User: The target is a glycosyltransferase family 1 protein from Verrucomicrobiota.

Target sequence: MKFTTIGQWYWGGSVEVDGKFLDLSKKFAFEQYVDLPMRVPDARFELAMNLPRSDPERKRLARQGWQLVDPHHVARTPAKYRRYIAGALAEFTAIKGVDVMWRTGWLSDRAAAFLASGRPVITEATGAGKYLPRESGFHFVAGLDEAAAAVERVIADWPRRSRLARKCAVEVFDAPKNLRRILDF

Starting minibinder: WSDEEFRRRVKELARALIKIRRATTDERVIREVVWALTNISVSFIFDPGFDSPEVTPIMQDIMELLS

Co-folded model of the target and the binder:
């Protein structure tokens, strides 16, 4: 039973704030969840993150029970990415990459891909949940206890939560229809 | 539109939106471009008609821009 996310552990200059806020924010945001594998030992927690082999963070995360994989390997082609997503029950991330505009149906590409494959998305609460359908594929959490509970709920009721994730993606986001409109307009 | 023509146009759109995303700081343009790129990435993942060597670098650029 695997929970995963893919991304960049360190941001290399995409957005600059004195003190490297974005990079520290991602690492700092995960810090409050670092014990999650110990809280839900029946689940596997995976990070597909761009950590160099020599980075001491790799040993620290491994000691806490996180499995690290190479994001360039698992996402190199669309077919590999599809298999990577299908190998997980859900996404778990502390990385804020979801900006959902209620009326436009805007999702991050990572969240959209997980939801479209029927995989729920467990992510840090940002207040965006009030702009989504009441029964969305998102599970917004604040802190370790809520994250552990959300992981357990997804495991316990996965067939229903999988259908809700798929439904959310289809209702908020119909890629073939949207693309035909964009191209024909 | 044949399915082949649709997919060709989607790939052309993706390349154009990547250039726009890299060139702009306008938040409103970024929101519309990101929405379109998200739709494209979902299609690349789930439509096997997009499984080709040509799509791989486009998808990598999309993922980098949206990460």
């Amino acid at each position: 039973m695997k929970f995963t996310t893919i991304g960049q552990w360190y941001w290399g200059g995409s957005v600059e704030v004195d003190g490297k806020f974005l990079d520290l924010s991602k690492k700092f945001a995960f810090e409050q969840y670092v014990d999650l594998p110990m809280r839900v030992p029946d689940a596997r927690f995976e990070l597909a993150m761009n950590l160099p082999r020599s980075d001491p963070e790799r040993k620290r995360l491994a000691r806490q029970g996180w499995q690290l994989v190479d994001p360039h390997h698992v996402a190199r082609t669309p077919a590999k990415y599809r298999r990577y997503i299908a190998g997980a029950l859900a996404e778990f991330t502390a990385i804020k990459g979801v900006d959902v505009m209620w009326r436009t149906g805007w999702l991050s590409d990572r969240a959209a891909a997980f939801l479209a494959s029927g995989r729920p998305v467990i992510t840090e609460a940002t207040g965006a949940g009030k702009y989504l359908p009441r029964e969305s594929g998102f599970h917004f959490v604040a802190g370790l206890d809520e994250a552990a509970a959300a992981v357990e709920r997804v495991i316990a009721d996965w067939p229903r939560r999988s259908r809700l994730a798929r439904k959310c993606a289809v209702e908020v986001f119909d890629a073939p229809k949207n693309l035909r409109r964009i191209l024909d307009f | 539109w044949s399915d082949e023509e649709f997919r060709r146009r989607v790939k052309e759109l993706a390349r154009a939106l990547i250039k726009i995303r890299r060139a702009t700081t306008d938040e409103r343009v970024i929101r519309e471009v990101v929405w379109a790129l998200t739709n494209i990435s979902v299609s690349f993942i789930f439509d096997p008609g997009f499984d080709s060597p040509e799509v791989t670098p486009i998808m990598q650029d999309i993922m980098e821009l949206l990460s």

Reply: All structures and effects on binding described here are computed predictions, not laboratory measurements.

User: If Phe44Arg+Ile62Leu goes into the binder, is the complex more or less stable?

Reply: Less stable, by prediction, so the start remains the parent sequence. Binder Phe44 only grazes target Pro78 and Arg82, and binder Ile62 has no lasting contact. The variant cannot be placed reliably, so contacts cannot explain the loss.

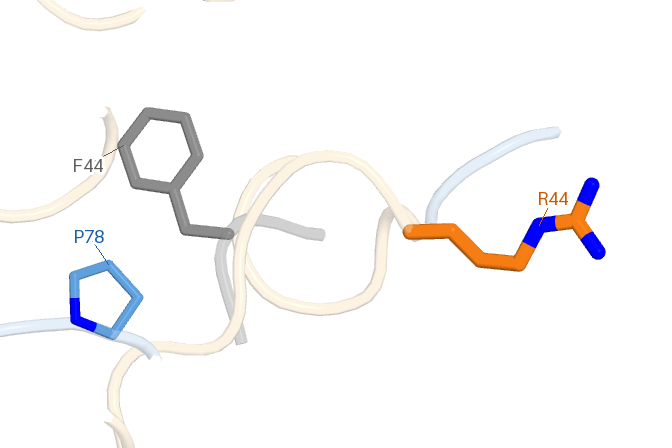
Phe44Arg overlaid on the parent's pose near target Pro78, with the old side chain gray, the new orange and target residues blue. Only one of the repeated predictions is pictured each time, with dashes for its possible hydrogen bonds; the text follows the consensus of the predictions, so the two can differ.

User: Does Met59Phe make it bind better?

Reply: Yes, predicted binding rises sharply, and this becomes the parent sequence. In the binder's third helix, Met59 lies against target Pro78 and Tyr81; phenylalanine keeps both and adds Thr77. Its broad, rigid ring probably covers this patch better than a flexible chain.

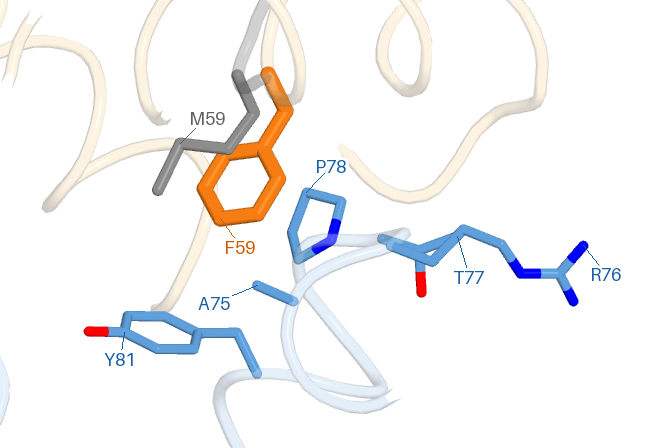
Met59Phe beside target Thr77, Pro78 and Tyr81.

User: What consequence does Phe6Thr+Gln60Ile have?

Reply: Predicted binding becomes much weaker. In the binder's first helix, Phe6 rests on target Leu179, Arg180 and Leu183, whereas the small threonine scarcely reaches Leu183. Isoleucine also cannot make binder Gln60's hydrogen bond to the target's Arg76 backbone. Either loss could matter.

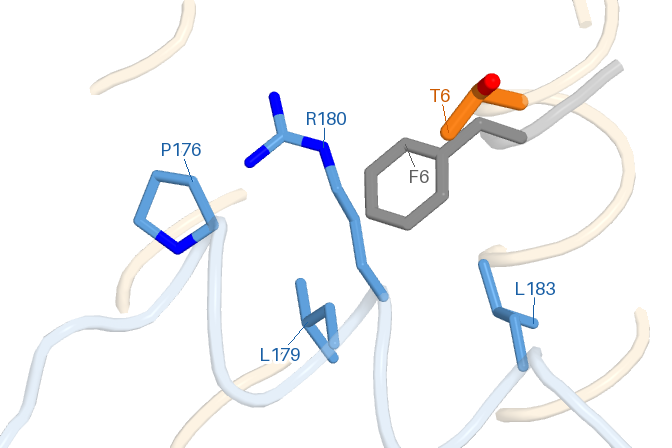
Phe6Thr beside target Leu179, Arg180 and Leu183.

User: Would Val34Asn+Ser41Glu make the complex more or less stable?

Reply: More stable in the prediction, and both changes join the parent sequence. In the binder's second helix, neither valine nor asparagine at 34 holds a contact. Binder Glu41 presses against target Asp109, which serine only brushed, but this brings two negative charges together. The contacts leave the gain unexplained.

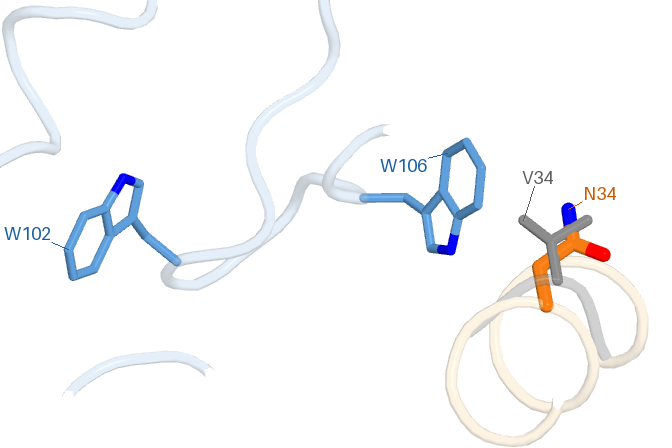
Val34Asn with target Trp102 and Trp106.

User: Does Phe6Leu improve binding?

Reply: No, it is predicted to bind worse. Leucine keeps target Arg180 but loses Leu179 and Leu183, and binder Leu13 parts from target Ile182. Being hydrophobic seems insufficient here: spanning this target helix probably takes a ring.

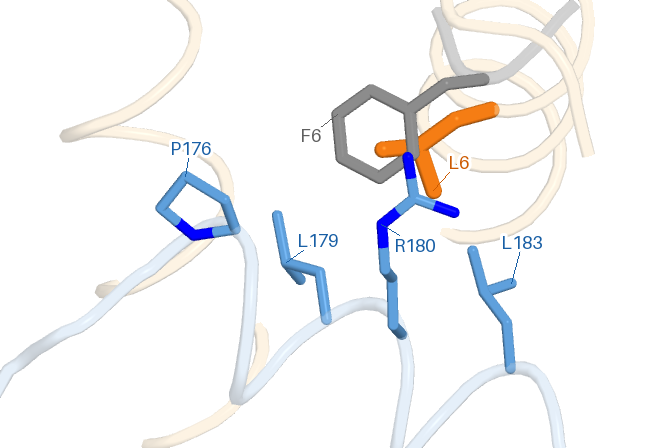
Phe6Leu beside target Leu179, Arg180 and Leu183.

User: What does Asp3Trp+Phe59Ile do to binding?

Reply: Modelled binding weakens. Binder Asp3 forms a salt bridge with target Arg180, while the uncharged tryptophan only skims Arg180 and Pro176. Binder Ile59 keeps the ring's partners. The lost charge pair is a plausible cause, but this trial does not separate the changes.

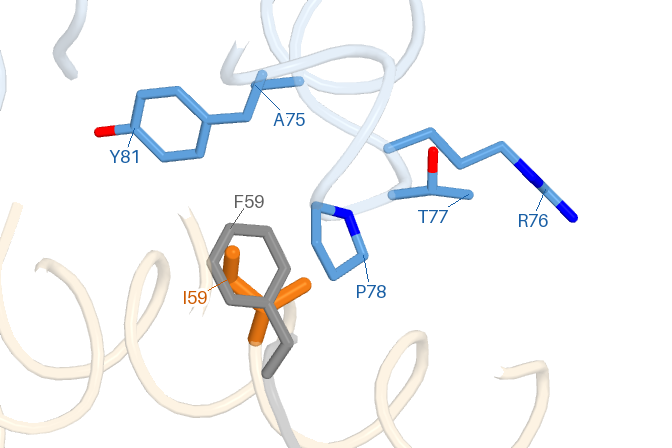
Phe59Ile beside target Thr77, Pro78 and Tyr81.

User: With Trp1Met+Glu27Phe, is the complex more or less stable?

Reply: More stable, as computed, and both enter the parent sequence. In the binder's second helix, Glu27 has no regular partner. Phenylalanine settles against target Val15, Val17, Met101 and Thr104, with a backbone hydrogen bond to Glu16. At the binder's tip, Met1 gives up tryptophan's contact with target Leu183. Covering the largely nonpolar patch may outweigh that loss, though neither change is tested alone.

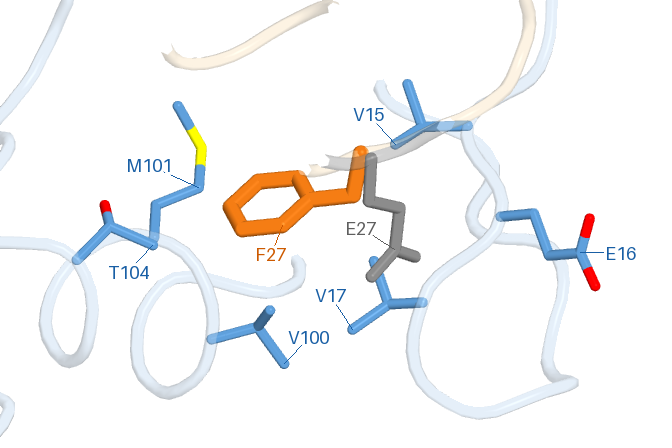
Glu27Phe, with the old binder overlaid on the new pose, near target Val15, Glu16, Val17 and Met101.

User: Is binding better with Phe27Ser+Phe59Leu?

Reply: No, it is predicted to be far worse. The binder's small, polar Ser27 leaves the patch around target Val15 and loses the backbone bond to Glu16. Binder Leu59 still meets target Thr77, Pro78 and Tyr81. That suggests the vacated patch matters, although losing the ring at 59 may also cost something.

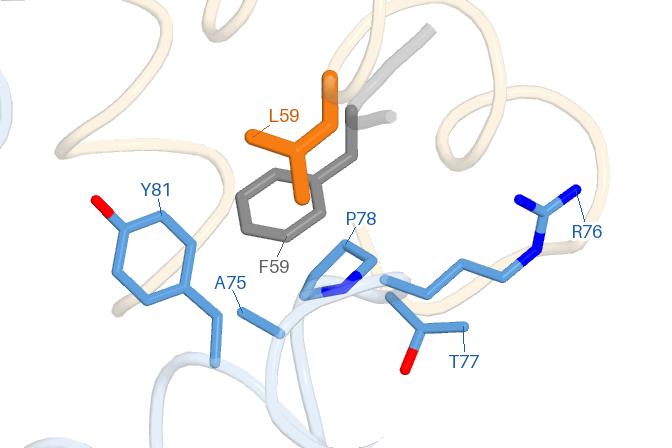
Phe59Leu beside target Thr77, Pro78 and Tyr81.

User: How does Trp35Leu+Glu41Asp affect binding?

Reply: It is expected to weaken. Binder Trp35 leans on target Asn178, a contact the smaller leucine loses. Binder Asp41 gains a salt bridge with target Arg110, where glutamate made only glancing contacts, but that apparently does not compensate.

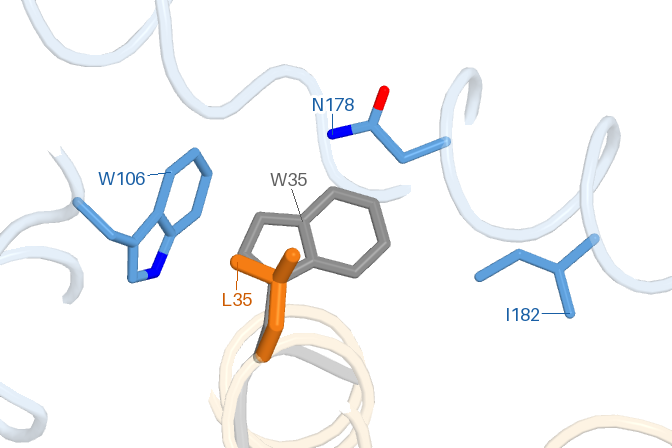
Trp35Leu with target Trp106, Asn178 and Ile182.

User: Would Ile30Thr leave the complex more or less stable?

Reply: About equally stable, by prediction, so the parent sequence stays. Binder Ile30 sits against target Val15, which threonine hardly touches. This contact seems to contribute little.

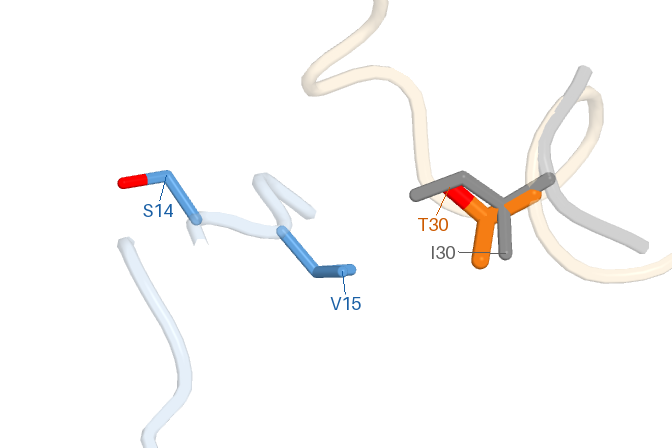
Ile30Thr beside target Ser14 and Val15.

User: Does Phe6Tyr help it bind?

Reply: No, predicted binding stays about the same, and the binder keeps Phe6. Tyrosine covers the same target residues, Leu179, Arg180 and Leu183. Set beside leucine and threonine, this suggests the aromatic ring is what counts.

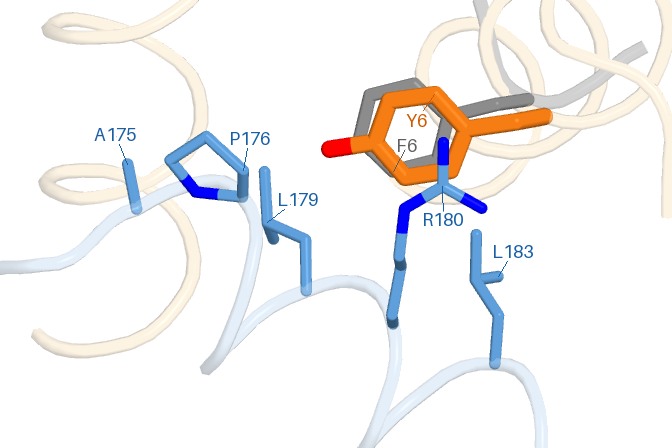
Phe6Tyr beside target Leu179, Arg180 and Leu183.

User: What follows from Ile40Glu+Phe44Ile?

Reply: Computed binding becomes weaker. Binder position 40 still touches target Leu179, and binder position 44 still touches target Pro78, so the contacts alone do not explain it. Putting a charge against leucine may be costly, as may removing a ring from proline.

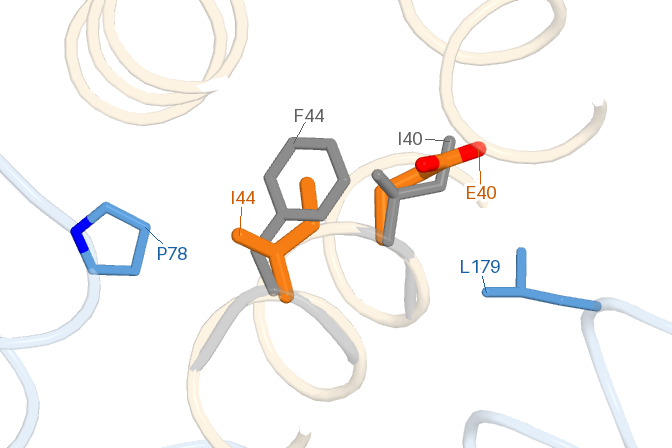
Ile40Glu+Phe44Ile with target Leu179 and Pro78.

User: If Asp3Asn+Phe27Leu goes in, is the complex more or less stable?

Reply: About equally stable in the model, and neither is carried forward. Binder Asn3 replaces the salt bridge to target Arg180 with a hydrogen bond. Binder Leu27 retains target Val15, Val17 and the Glu16 backbone bond, trading Met101 and Thr104 for Trp106. Both appear to preserve the essential chemistry.

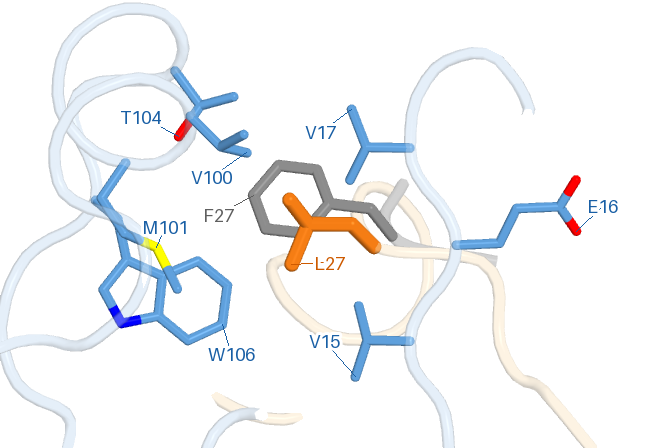
Phe27Leu with target Val15, Glu16, Val17 and Trp106.

User: Does Ile45Phe strengthen binding?

Reply: No, predicted binding falls steeply. In the binder's second helix, Ile45 nestles against target Tyr81 and Arg82. Phenylalanine keeps these and adds Ile85 and Ala113, but binder Thr25 and Phe27 lose their backbone bonds to target Glu16. The extra bulk may shift the helix and loosen its far end.

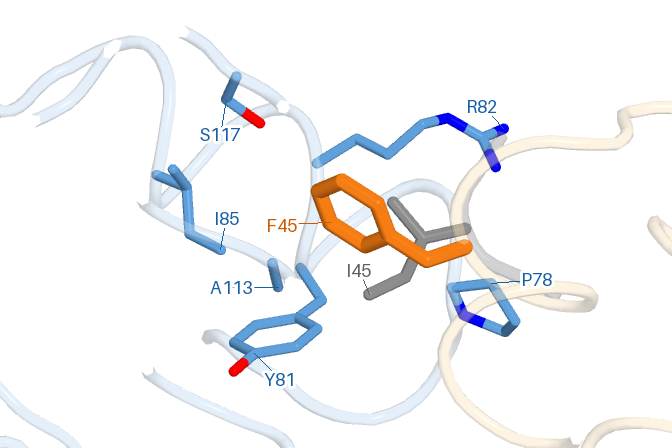
Ile45Phe among target Tyr81, Arg82, Ile85 and Ala113.

User: What is the effect of Ile30Leu+Ser67Tyr?

Reply: Binding is predicted to weaken. The binder's terminal Ser67 hydrogen-bonds to target Asp109, while tyrosine also reaches Ile6, Gln8 and Arg110. However, binder Leu30 loses target Val15, and the backbone bonds to target Glu16 disappear again. Gains at the tail may come at that region's expense.

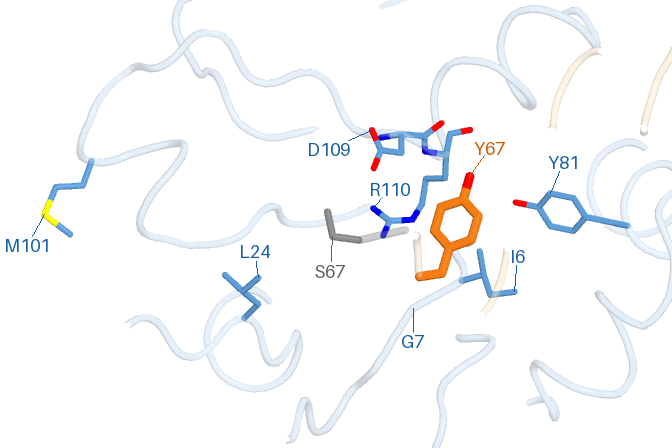
Ser67Tyr with target Ile6, Asp109 and Arg110.

User: Is the complex more or less stable with Phe46Tyr?

Reply: About equally stable, as modelled, so the parent sequence stands. Binder Phe46 contacts target Arg82, Ala116 and Ser117. Tyrosine occupies the same site and hydrogen-bonds to target Ser117 and the Ala113 backbone. Those bonds may only repay the cost of taking its hydroxyl out of water.

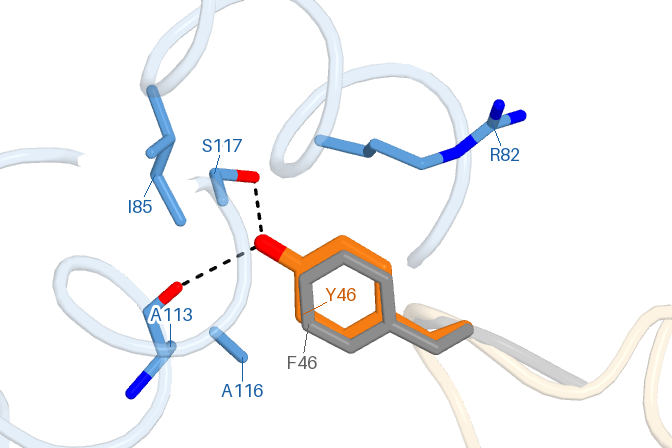
Phe46Tyr among target Arg82, Ala113, Ala116 and Ser117.

User: Does Phe27Glu+Glu41Ala give better binding?

Reply: No, expected binding is far worse. Binder Glu27 loses the ring's contacts around target Val15, and binder Thr25 and Ile30 let go too. Binder Ala41 gives up only faint contacts. A charge probably suits the nonpolar patch poorly, though the alanine's share is unknown.

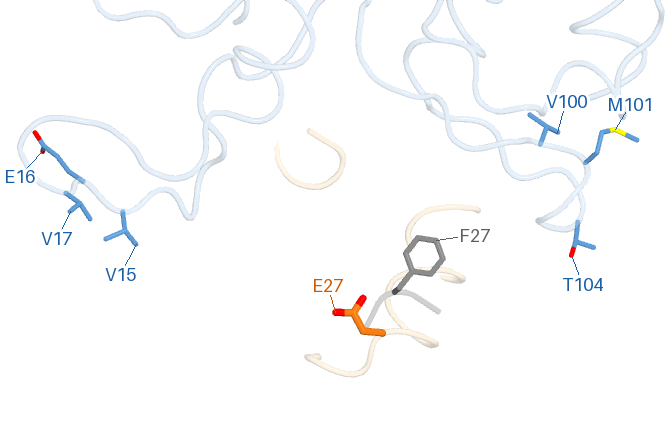
Phe27Glu near target Val15, Val17, Met101 and Thr104.

User: Which design ranks best overall?

Reply: The one carrying Trp1Met+Glu27Phe+Val34Asn+Ser41Glu+Met59Phe, which has a confidently modelled interface and is predicted to bind far better than the start.

Its sequence: MSDEEFRRRVKELARALIKIRRATTDFRVIREVNWALTNIEVSFIFDPGFDSPEVTPIFQDIMELLS

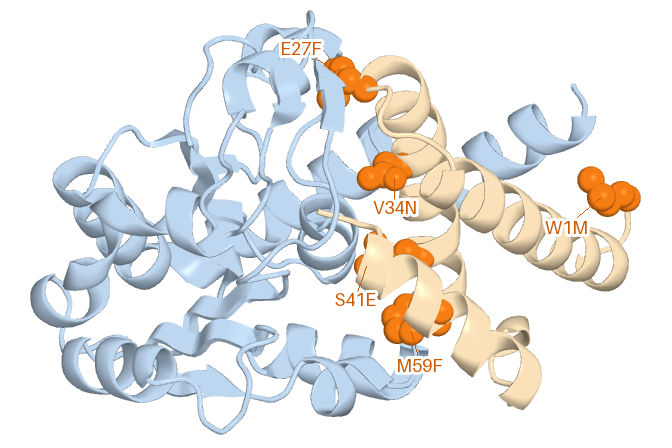
The final complex, with the target pale blue, the binder pale orange and side chains that differ from the start as orange spheres.

User: What does this target want from a binder?

Reply: The predictions favor hydrophobic anchors on separate patches: phenylalanine or tyrosine at binder position 6 against target Leu179 and Leu183, phenylalanine at 59 against target Pro78 and Tyr81, and phenylalanine or leucine at 27 against target Val15 and Val17, with backbone bonds to target Glu16. Binder position 45 does much better with isoleucine than phenylalanine, while 30 tolerates threonine and 46 tyrosine.

Less certainly, paired changes favor the binder's Asn34 with Glu41, keeping Trp35, Ile40 and Phe44, and a polar partner for target Arg180 at binder position 3.

The predictions argue against shrinking binder position 6, placing small polar or acidic residues at 27, and adding bulk that gains local contacts while loosening others.